# Binder design against a thioredoxin-like fold domain-containing protein

The target is a thioredoxin-like fold domain-containing protein from Archaea.

Target sequence: MKIEVLVIGCAKCKRLERNIEQALQELGMEEEIERIEDIEEIKKRGTMRVPILYINGEMKAVGMVPSVEDIKAMLTSASG

Starting minibinder sequence: SQEMRDLRRFRRALREAKRLFKRVKLPAYRRIAEYLVMGVQEYVRDHRASGRSRAVVAARLRDDAEDLVVDLKQILREEAAALN

Predicted complex (target, then binder):
Amino acid sequence: MKIEVLVIGCAKCKRLERNIEQALQELGMEEEIERIEDIEEIKKRGTMRVPILYINGEMKAVGMVPSVEDIKAMLTSASG
Amino acid sequence: SQEMRDLRRFRRALREAKRLFKRVKLPAYRRIAEYLVMGVQEYVRDHRASGRSRAVVAARLRDDAEDLVVDLKQILREEAAALN
């Protein structure tokens, strides 16, 4: 499983990172989160909106912060 | 209605964000501020294409604009620290 986040230290970005860490903890999963923090790299993805969450290369959220429960559902679905 | 309350908060937050953005002077901080503003503007332009209900859109607009205010205040604090 591959978890990527595109983040620049904004309020939503910090909340997303916290929610992912909590979802992993509640599921007992030990997955690494790849962070892309460079504005120029983020722009290459074709949007100005952050944060962005990818799981196994699929864009799960753009410019919003899914709840911990939503993220747990995404992680569970990706594990199957 | 909750939709109308969210739209009022959105408009208020955008006015505050405009005031805060004008205060950002240093180029490095201004680049970050411009990026964040453009992201909110992108959603304002594009939300109709999303297919989401009006209530969901209003809540997202409010949330985005209020977070933009928080972020611009933080940028201004960091800029002020850098000028010292």

Every structure and binding outcome described here is computed rather than measured.

## Step 1: R31Y+Y43F

Is the R31Y+Y43F version predicted to be a better binder than the starting design?

Result: Yes, it is predicted to be the better binder, and it becomes the running best. On binder helix 2, Arg31 forms a salt bridge with target Glu40, whereas Tyr31 hydrogen-bonds to Glu40 and also rests against target Ile39. Binder Phe43 lies against target Arg49, as Tyr43 does. The added nonpolar contact may explain the gain, but the two changes are not tested separately.

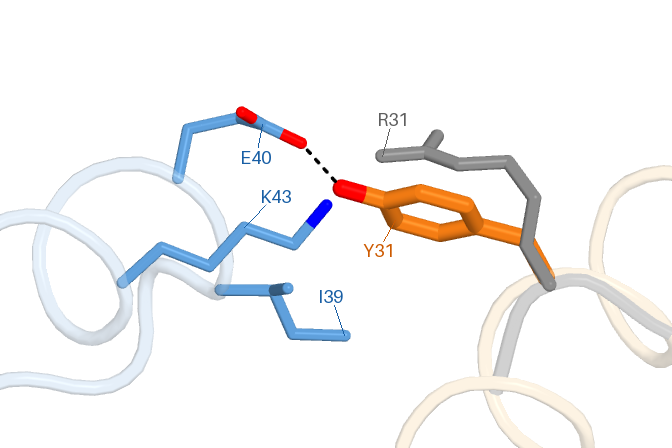
R31Y beside target Ile39, Glu40 and Lys43, with the old side chain gray, the new one orange and target residues blue. These views use one predicted model apiece and draw its polar contacts as dashes; the discussion ignores those that don't recur across predictions.

## Step 2: Y31F+V70I

Does Y31F+V70I enhance binding to the target?

Result: No, it greatly reduces predicted binding. Binder Phe31 lacks the hydroxyl that Tyr31 offers target Glu40, and Ile70 adds bulk on helix 3 where Val70 only grazes target Ala11. The variant cannot be placed reliably on the target, so its contacts are unknown, and neither change can be blamed alone.

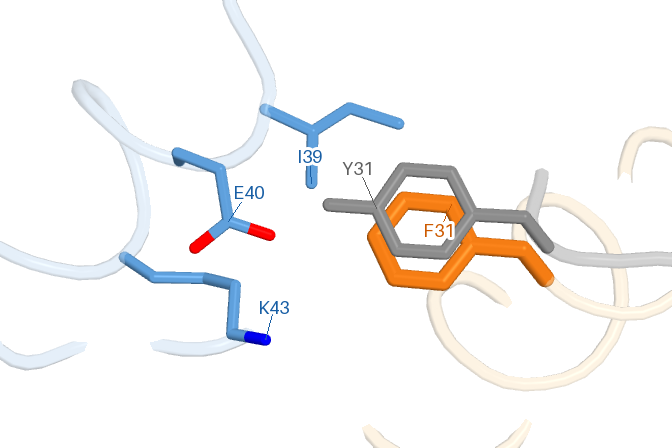
Y31F beside target Ile39, Glu40 and Lys43.

## Step 3: Y31K

True or false: Y31K strengthens binding to the target.

Result: False; predicted binding gets weaker. Binder Lys31 still touches target Ile39 and replaces the hydrogen bond to Glu40 with a salt bridge. Elsewhere, binder Tyr35 gains a hydrogen bond to the backbone of target Thr47, while binder Arg60 leaves target Met64. A rigid ring with a polar tip seems to suit position 31 better than a flexible, charged chain.

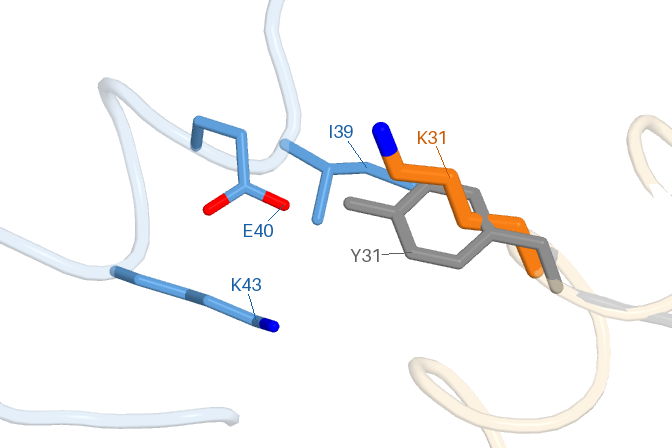
Y31K beside target Ile39, Glu40 and Lys43.

## Step 4: Y35F

How does Y35F fare against the target compared with the running best?

Result: It fares far better in the prediction and is carried forward. Binder Tyr35, on helix 2, sits among target Ile8, Ile39, Lys43, Met48 and Val50. Phe35 keeps all these neighbors and also reaches target Ile42. Burying a hydroxyl without a good partner is costly, so removing it probably lets the ring settle into this largely hydrophobic pocket.

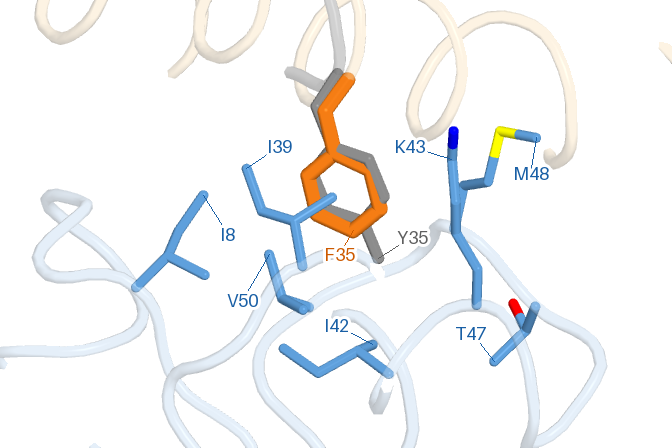
Y35F among target Ile8, Ile39, Ile42, Lys43, Met48 and Val50.

## Step 5: L36H

How does the L36H variant bind the target compared with the running best?

Result: It is predicted to bind much more weakly. Binder Leu36, on helix 2, leans on target Ile8, and His36 touches both Ile8 and Cys10. The wider contact does not help, probably because a polar imidazole matches this nonpolar patch less well than leucine does.

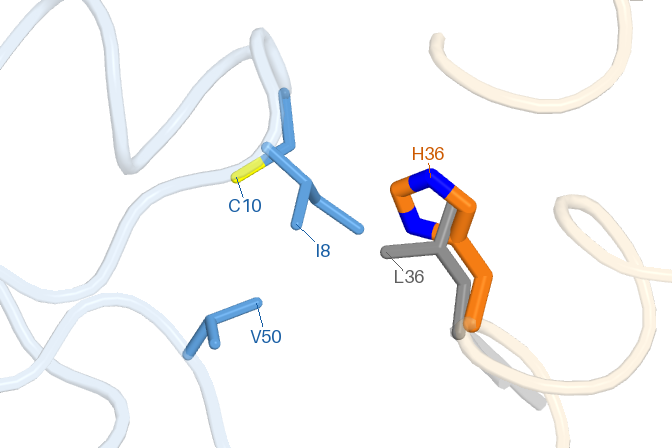
L36H near target Ile8, Cys10 and Val50.

## Step 6: G39N

Is the G39N version a better binder than the running best?

Result: No, it is predicted to be a far poorer binder. Binder Gly39, on helix 2, only brushes target Met48 and Arg49, while Asn39 hydrogen-bonds to the backbone of target Val50. Nearby contacts shift: binder Tyr31 bonds to target Lys43, binder Glu42 pairs with target Arg49, and binder Phe43 meets target Gly63. However, binder Phe35 loses target Ile42, and binder Glu42 loses target Thr47. Glycine's lack of a side chain may be what lets the helix seat closely.

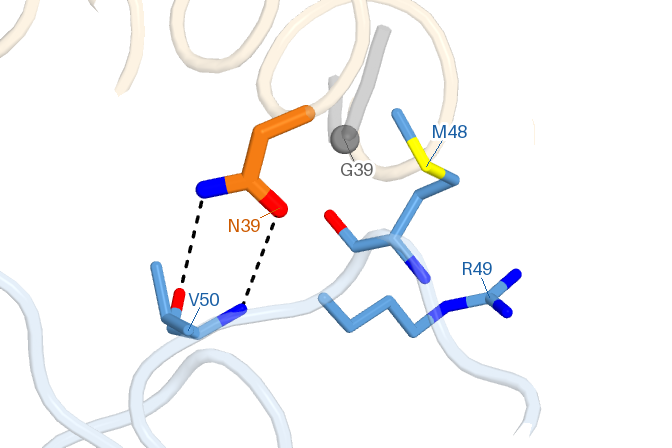
G39N near target Met48, Arg49 and Val50.

## Step 7: D71M

Does D71M enhance binding to the target?

Result: No, it sharply reduces computed binding. Binder Asp71, on helix 3, lies against target Cys10 and hydrogen-bonds to the backbone of target Ala11. No dependable binding arrangement emerges with Met71. Methionine has no carboxylate to offer the backbone, so the change plausibly removes a polar anchor.

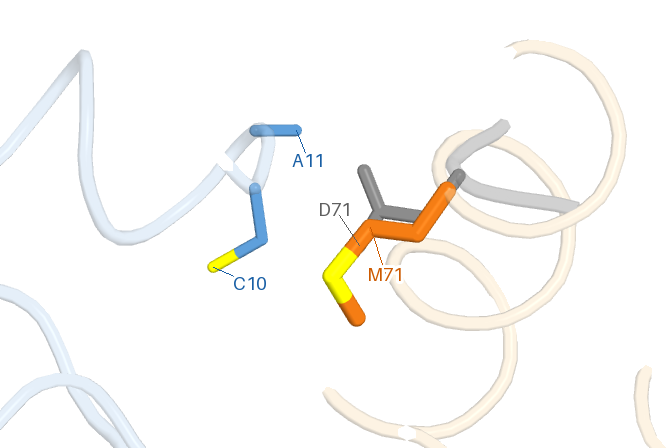
D71M near target Cys10 and Ala11, with the variant laid onto the earlier design's pose.

## Step 8: I32R+L83A

True or false: I32R+L83A strengthens binding to the target.

Result: False; predicted binding is essentially unchanged, and neither change is kept. Binder Ile32, on helix 2, skims target Ile8 and Ile39, and Arg32 makes fuller contact with Ile39. Binder position 83, on helix 3, has no lasting target contact as either leucine or alanine. Both positions appear peripheral, although opposing effects could cancel.

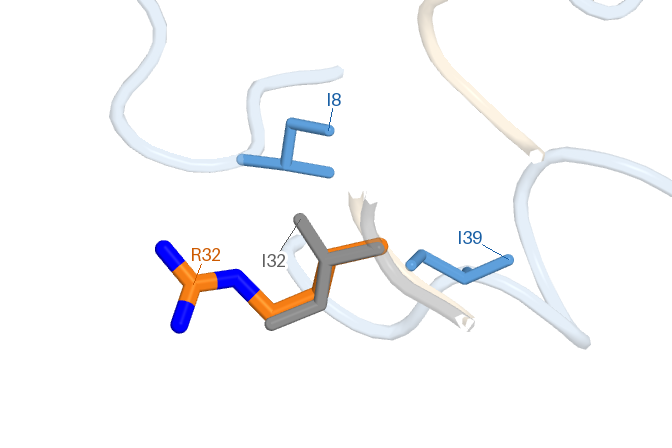
I32R near target Ile8 and Ile39.

## Step 9: E42W

Briefly, how does E42W fare compared with the running best?

Result: It fares worse in the prediction. Binder Glu42, on helix 2, grips a target loop, hydrogen-bonding to Thr47 and the Met48 backbone while resting against Thr47 and Arg49. Trp42 retains only a glancing contact with Arg49. The large ring apparently cannot replace those polar interactions.

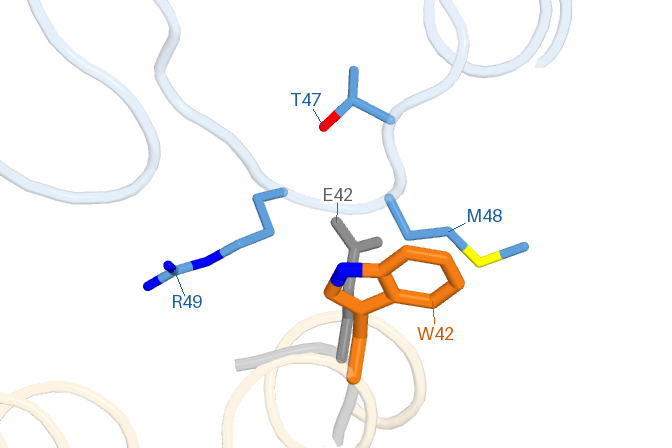
E42W beside target Thr47, Met48 and Arg49.

## Step 10: E42A+D63W

How does the E42A+D63W variant bind compared with the running best?

Result: It is predicted to bind far more weakly. Binder Ala42 gives up the hold that Glu42 has on the target loop. On helix 3, binder Asp63 has a salt bridge and a backbone hydrogen bond with target Lys12, but Trp63 makes no consistent contact. Binder Asp67 also loses its salt bridge to Lys12. Two regions are disrupted together, so their shares of the loss are unknown.

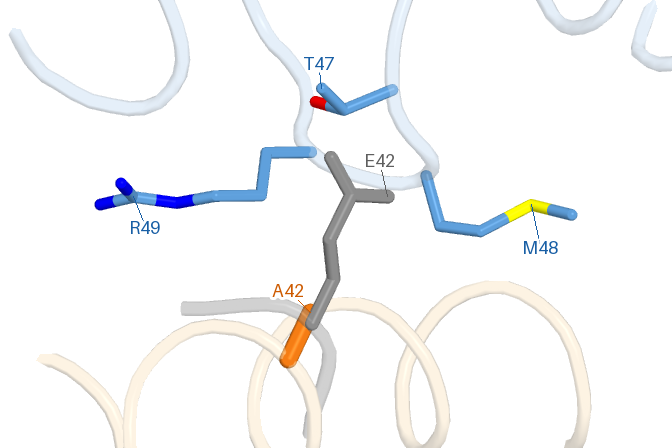
E42A beside target Thr47, Met48 and Arg49.

## Step 11: E42Q

Is the E42Q version a better binder than the running best?

Result: No, it is expected to be a poorer binder. Binder Gln42 keeps the hydrogen bond to the target Met48 backbone and the contact with Arg49, but loses Thr47. Because glutamine is nearly the same size as glutamate, this suggests that the carboxylate itself matters.

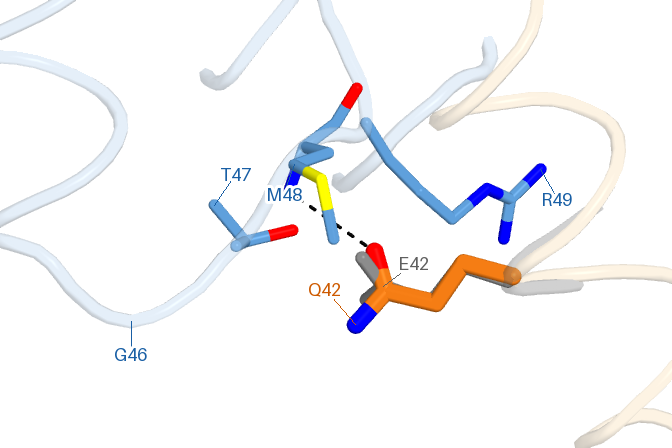
E42Q beside target Gly46, Thr47, Met48 and Arg49.

## Step 12: F35M

Does F35M enhance binding to the target?

Result: No, it greatly reduces predicted binding. Binder Phe35 occupies the target's hydrophobic pocket, whereas the Met35 variant has no trustworthy placement from which to read contacts. Methionine is also nonpolar, so the pocket probably needs the broad, rigid shape of the ring as well.

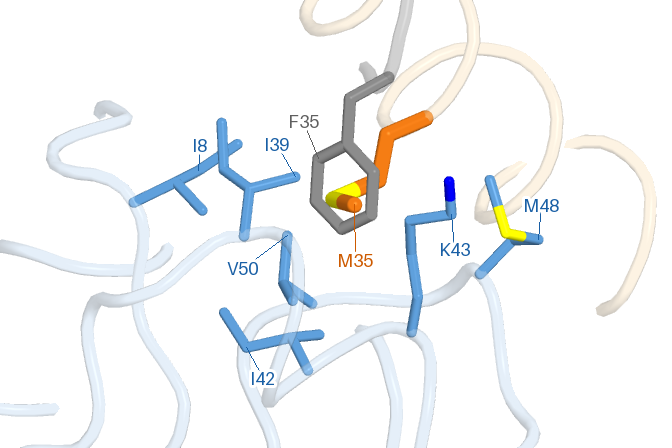
F35M among target Ile8, Ile39, Ile42, Lys43, Met48 and Val50.

## Step 13: F43G

True or false: F43G strengthens binding to the target.

Result: True, predicted binding improves, and this variant becomes the running best. Binder Phe43 lies against target Arg49, which Gly43 hardly reaches. With the ring gone, binder Asp46 on helix 2 contacts Arg49 and forms a salt bridge with it, while binder Asp64 loses its own bridge to that arginine. Removing bulk may free Arg49 to take a more favorable partner.

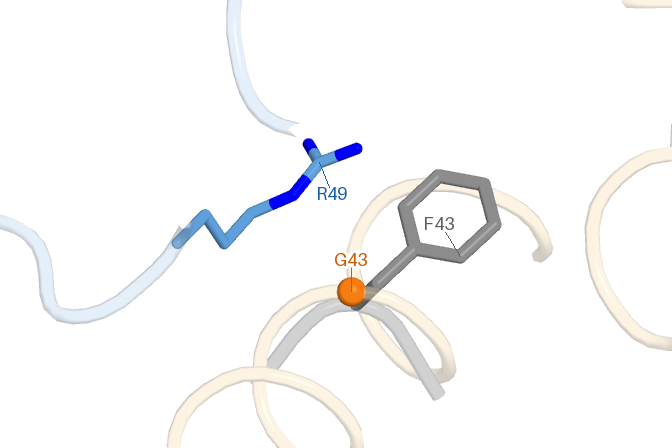
F43G beside target Arg49.

## Step 14: E42H

In short, how does E42H fare compared with the running best?

Result: It is predicted to fare worse. Binder His42 touches target Met48 and Arg49 but makes none of the hydrogen bonds of Glu42. Binder Asp67 gains contact with target Ala11, while binder Phe35 and Asp46 no longer rest against target Ile42 and Arg49, respectively. Merely touching the loop seems insufficient.

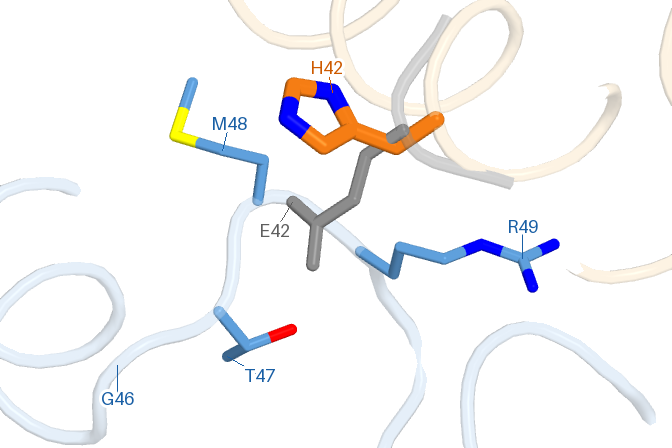
E42H beside target Gly46, Thr47, Met48 and Arg49.

## Step 15: E42N

How does the E42N variant bind compared with the running best?

Result: It is predicted to bind much more weakly. Binder Asn42 only grazes target Met48, losing the loop hydrogen bonds of Glu42. Target Arg49 regains its salt bridge with binder Asp64 and stops packing against binder Asp46. Asparagine is polar, but it is uncharged and probably too short to reach glutamate's partners.

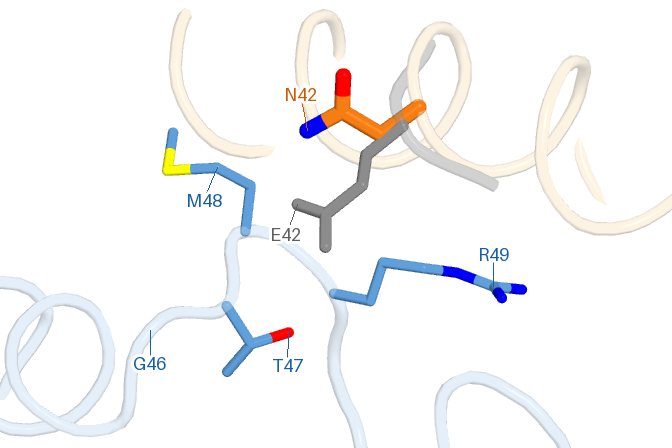
E42N beside target Gly46, Thr47, Met48 and Arg49.

## Step 16: H47N+D71K

Is the H47N+D71K version a better binder than the running best?

Result: No, it is predicted to be far poorer, and its position on the target is uncertain. Binder His47, on helix 2, has only a faint contact with target Arg49, whereas binder Asp71 bonds to the target Ala11 backbone. Lys71 cannot accept that bond and brings positive charge near target Lys12. This explanation agrees with D71M, though H47N may contribute too.

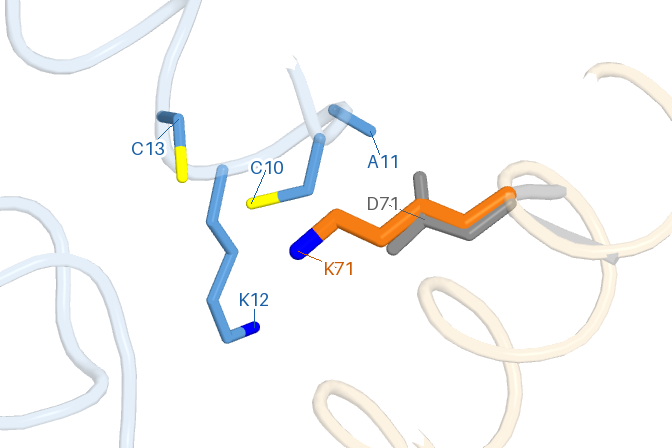
D71K near target Cys10, Ala11, Lys12 and Cys13, with the variant laid onto the earlier design's pose.

## Step 17: M38Q

Does M38Q enhance binding to the target?

Result: No, predicted binding is about the same, and Met38 stays. On binder helix 2, Met38 and Gln38 both lie against target Met48. Their similar lengths may be enough to preserve that contact despite the difference in polarity.

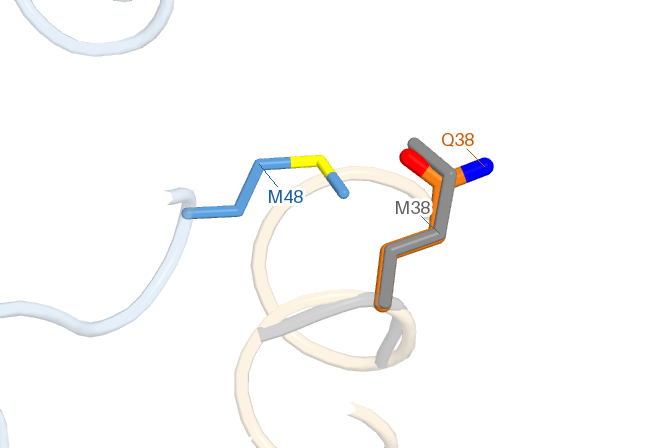
M38Q beside target Met48.

## Step 18: D64E

True or false: D64E strengthens binding to the target.

Result: False; predicted binding gets much weaker. Binder Asp64, on helix 3, forms a salt bridge with target Lys12, and the longer Glu64 bridges to both Lys12 and Arg49. Meanwhile, binder Asp63 loses its bridge to Lys12, and binder Asp46 stops packing against Arg49. The extra reach appears to disturb neighboring interactions that are worth more than the added bridge.

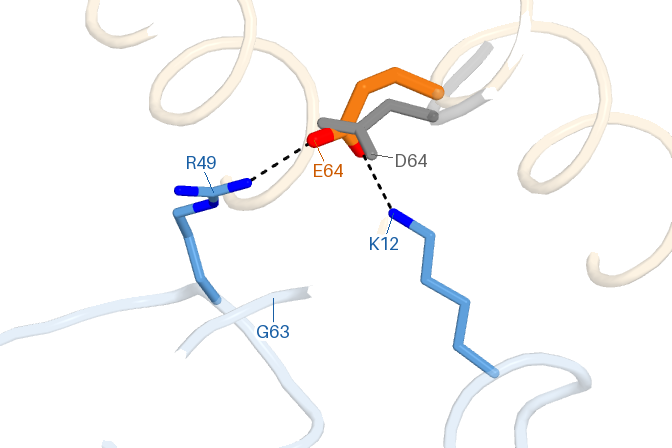
D64E near target Lys12, Arg49 and Gly63.

## The overall best: R31Y+Y35F+Y43G

The best design is the variant from step 13, which is predicted to bind far better than the start. It carries R31Y+Y35F+Y43G, with position 43 passing through phenylalanine on the way.

Final sequence: SQEMRDLRRFRRALREAKRLFKRVKLPAYRYIAEFLVMGVQEGVRDHRASGRSRAVVAARLRDDAEDLVVDLKQILREEAAALN

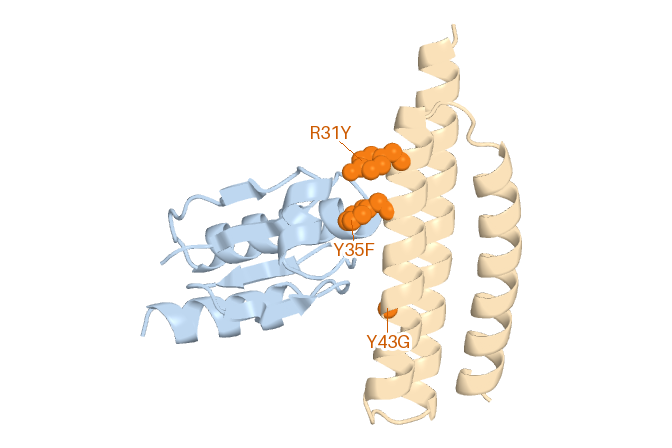
The whole final complex, with the target pale blue, the binder pale orange and the side chains that differ from the start as orange spheres.

## What does this target want from a binder?

On binder helix 2, the predictions favor Phe35 in the pocket formed by target Ile8, Ile39, Ile42, Lys43, Met48 and Val50, with nonpolar Leu36 alongside against target Ile8. At binder position 31 they favor tyrosine, which combines contact with target Ile39 and a hydrogen bond to Glu40.

Facing the target loop from Thr47 to Val50, they favor binder Glu42, whose length and carboxylate no tested replacement matches. Glycine is preferred at binder positions 39 and 43, probably because it leaves room for the loop and lets binder Asp46 pair with target Arg49. Binder position 38 accepts methionine or glutamine.

On binder helix 3, the predictions favor aspartates. Asp63, Asp64 and Asp67 meet target Lys12, Asp67 also pairs with target Arg15, and Asp71 holds the backbone of target Ala11.

They disfavor a hydroxyl or a flexible chain at binder position 35, lysine at 31, histidine at 36, asparagine at 39, a longer acid at 64, and replacing Glu42 or Asp71. A new hydrogen bond or salt bridge is no guarantee of better predicted binding, especially when existing contacts are lost in exchange.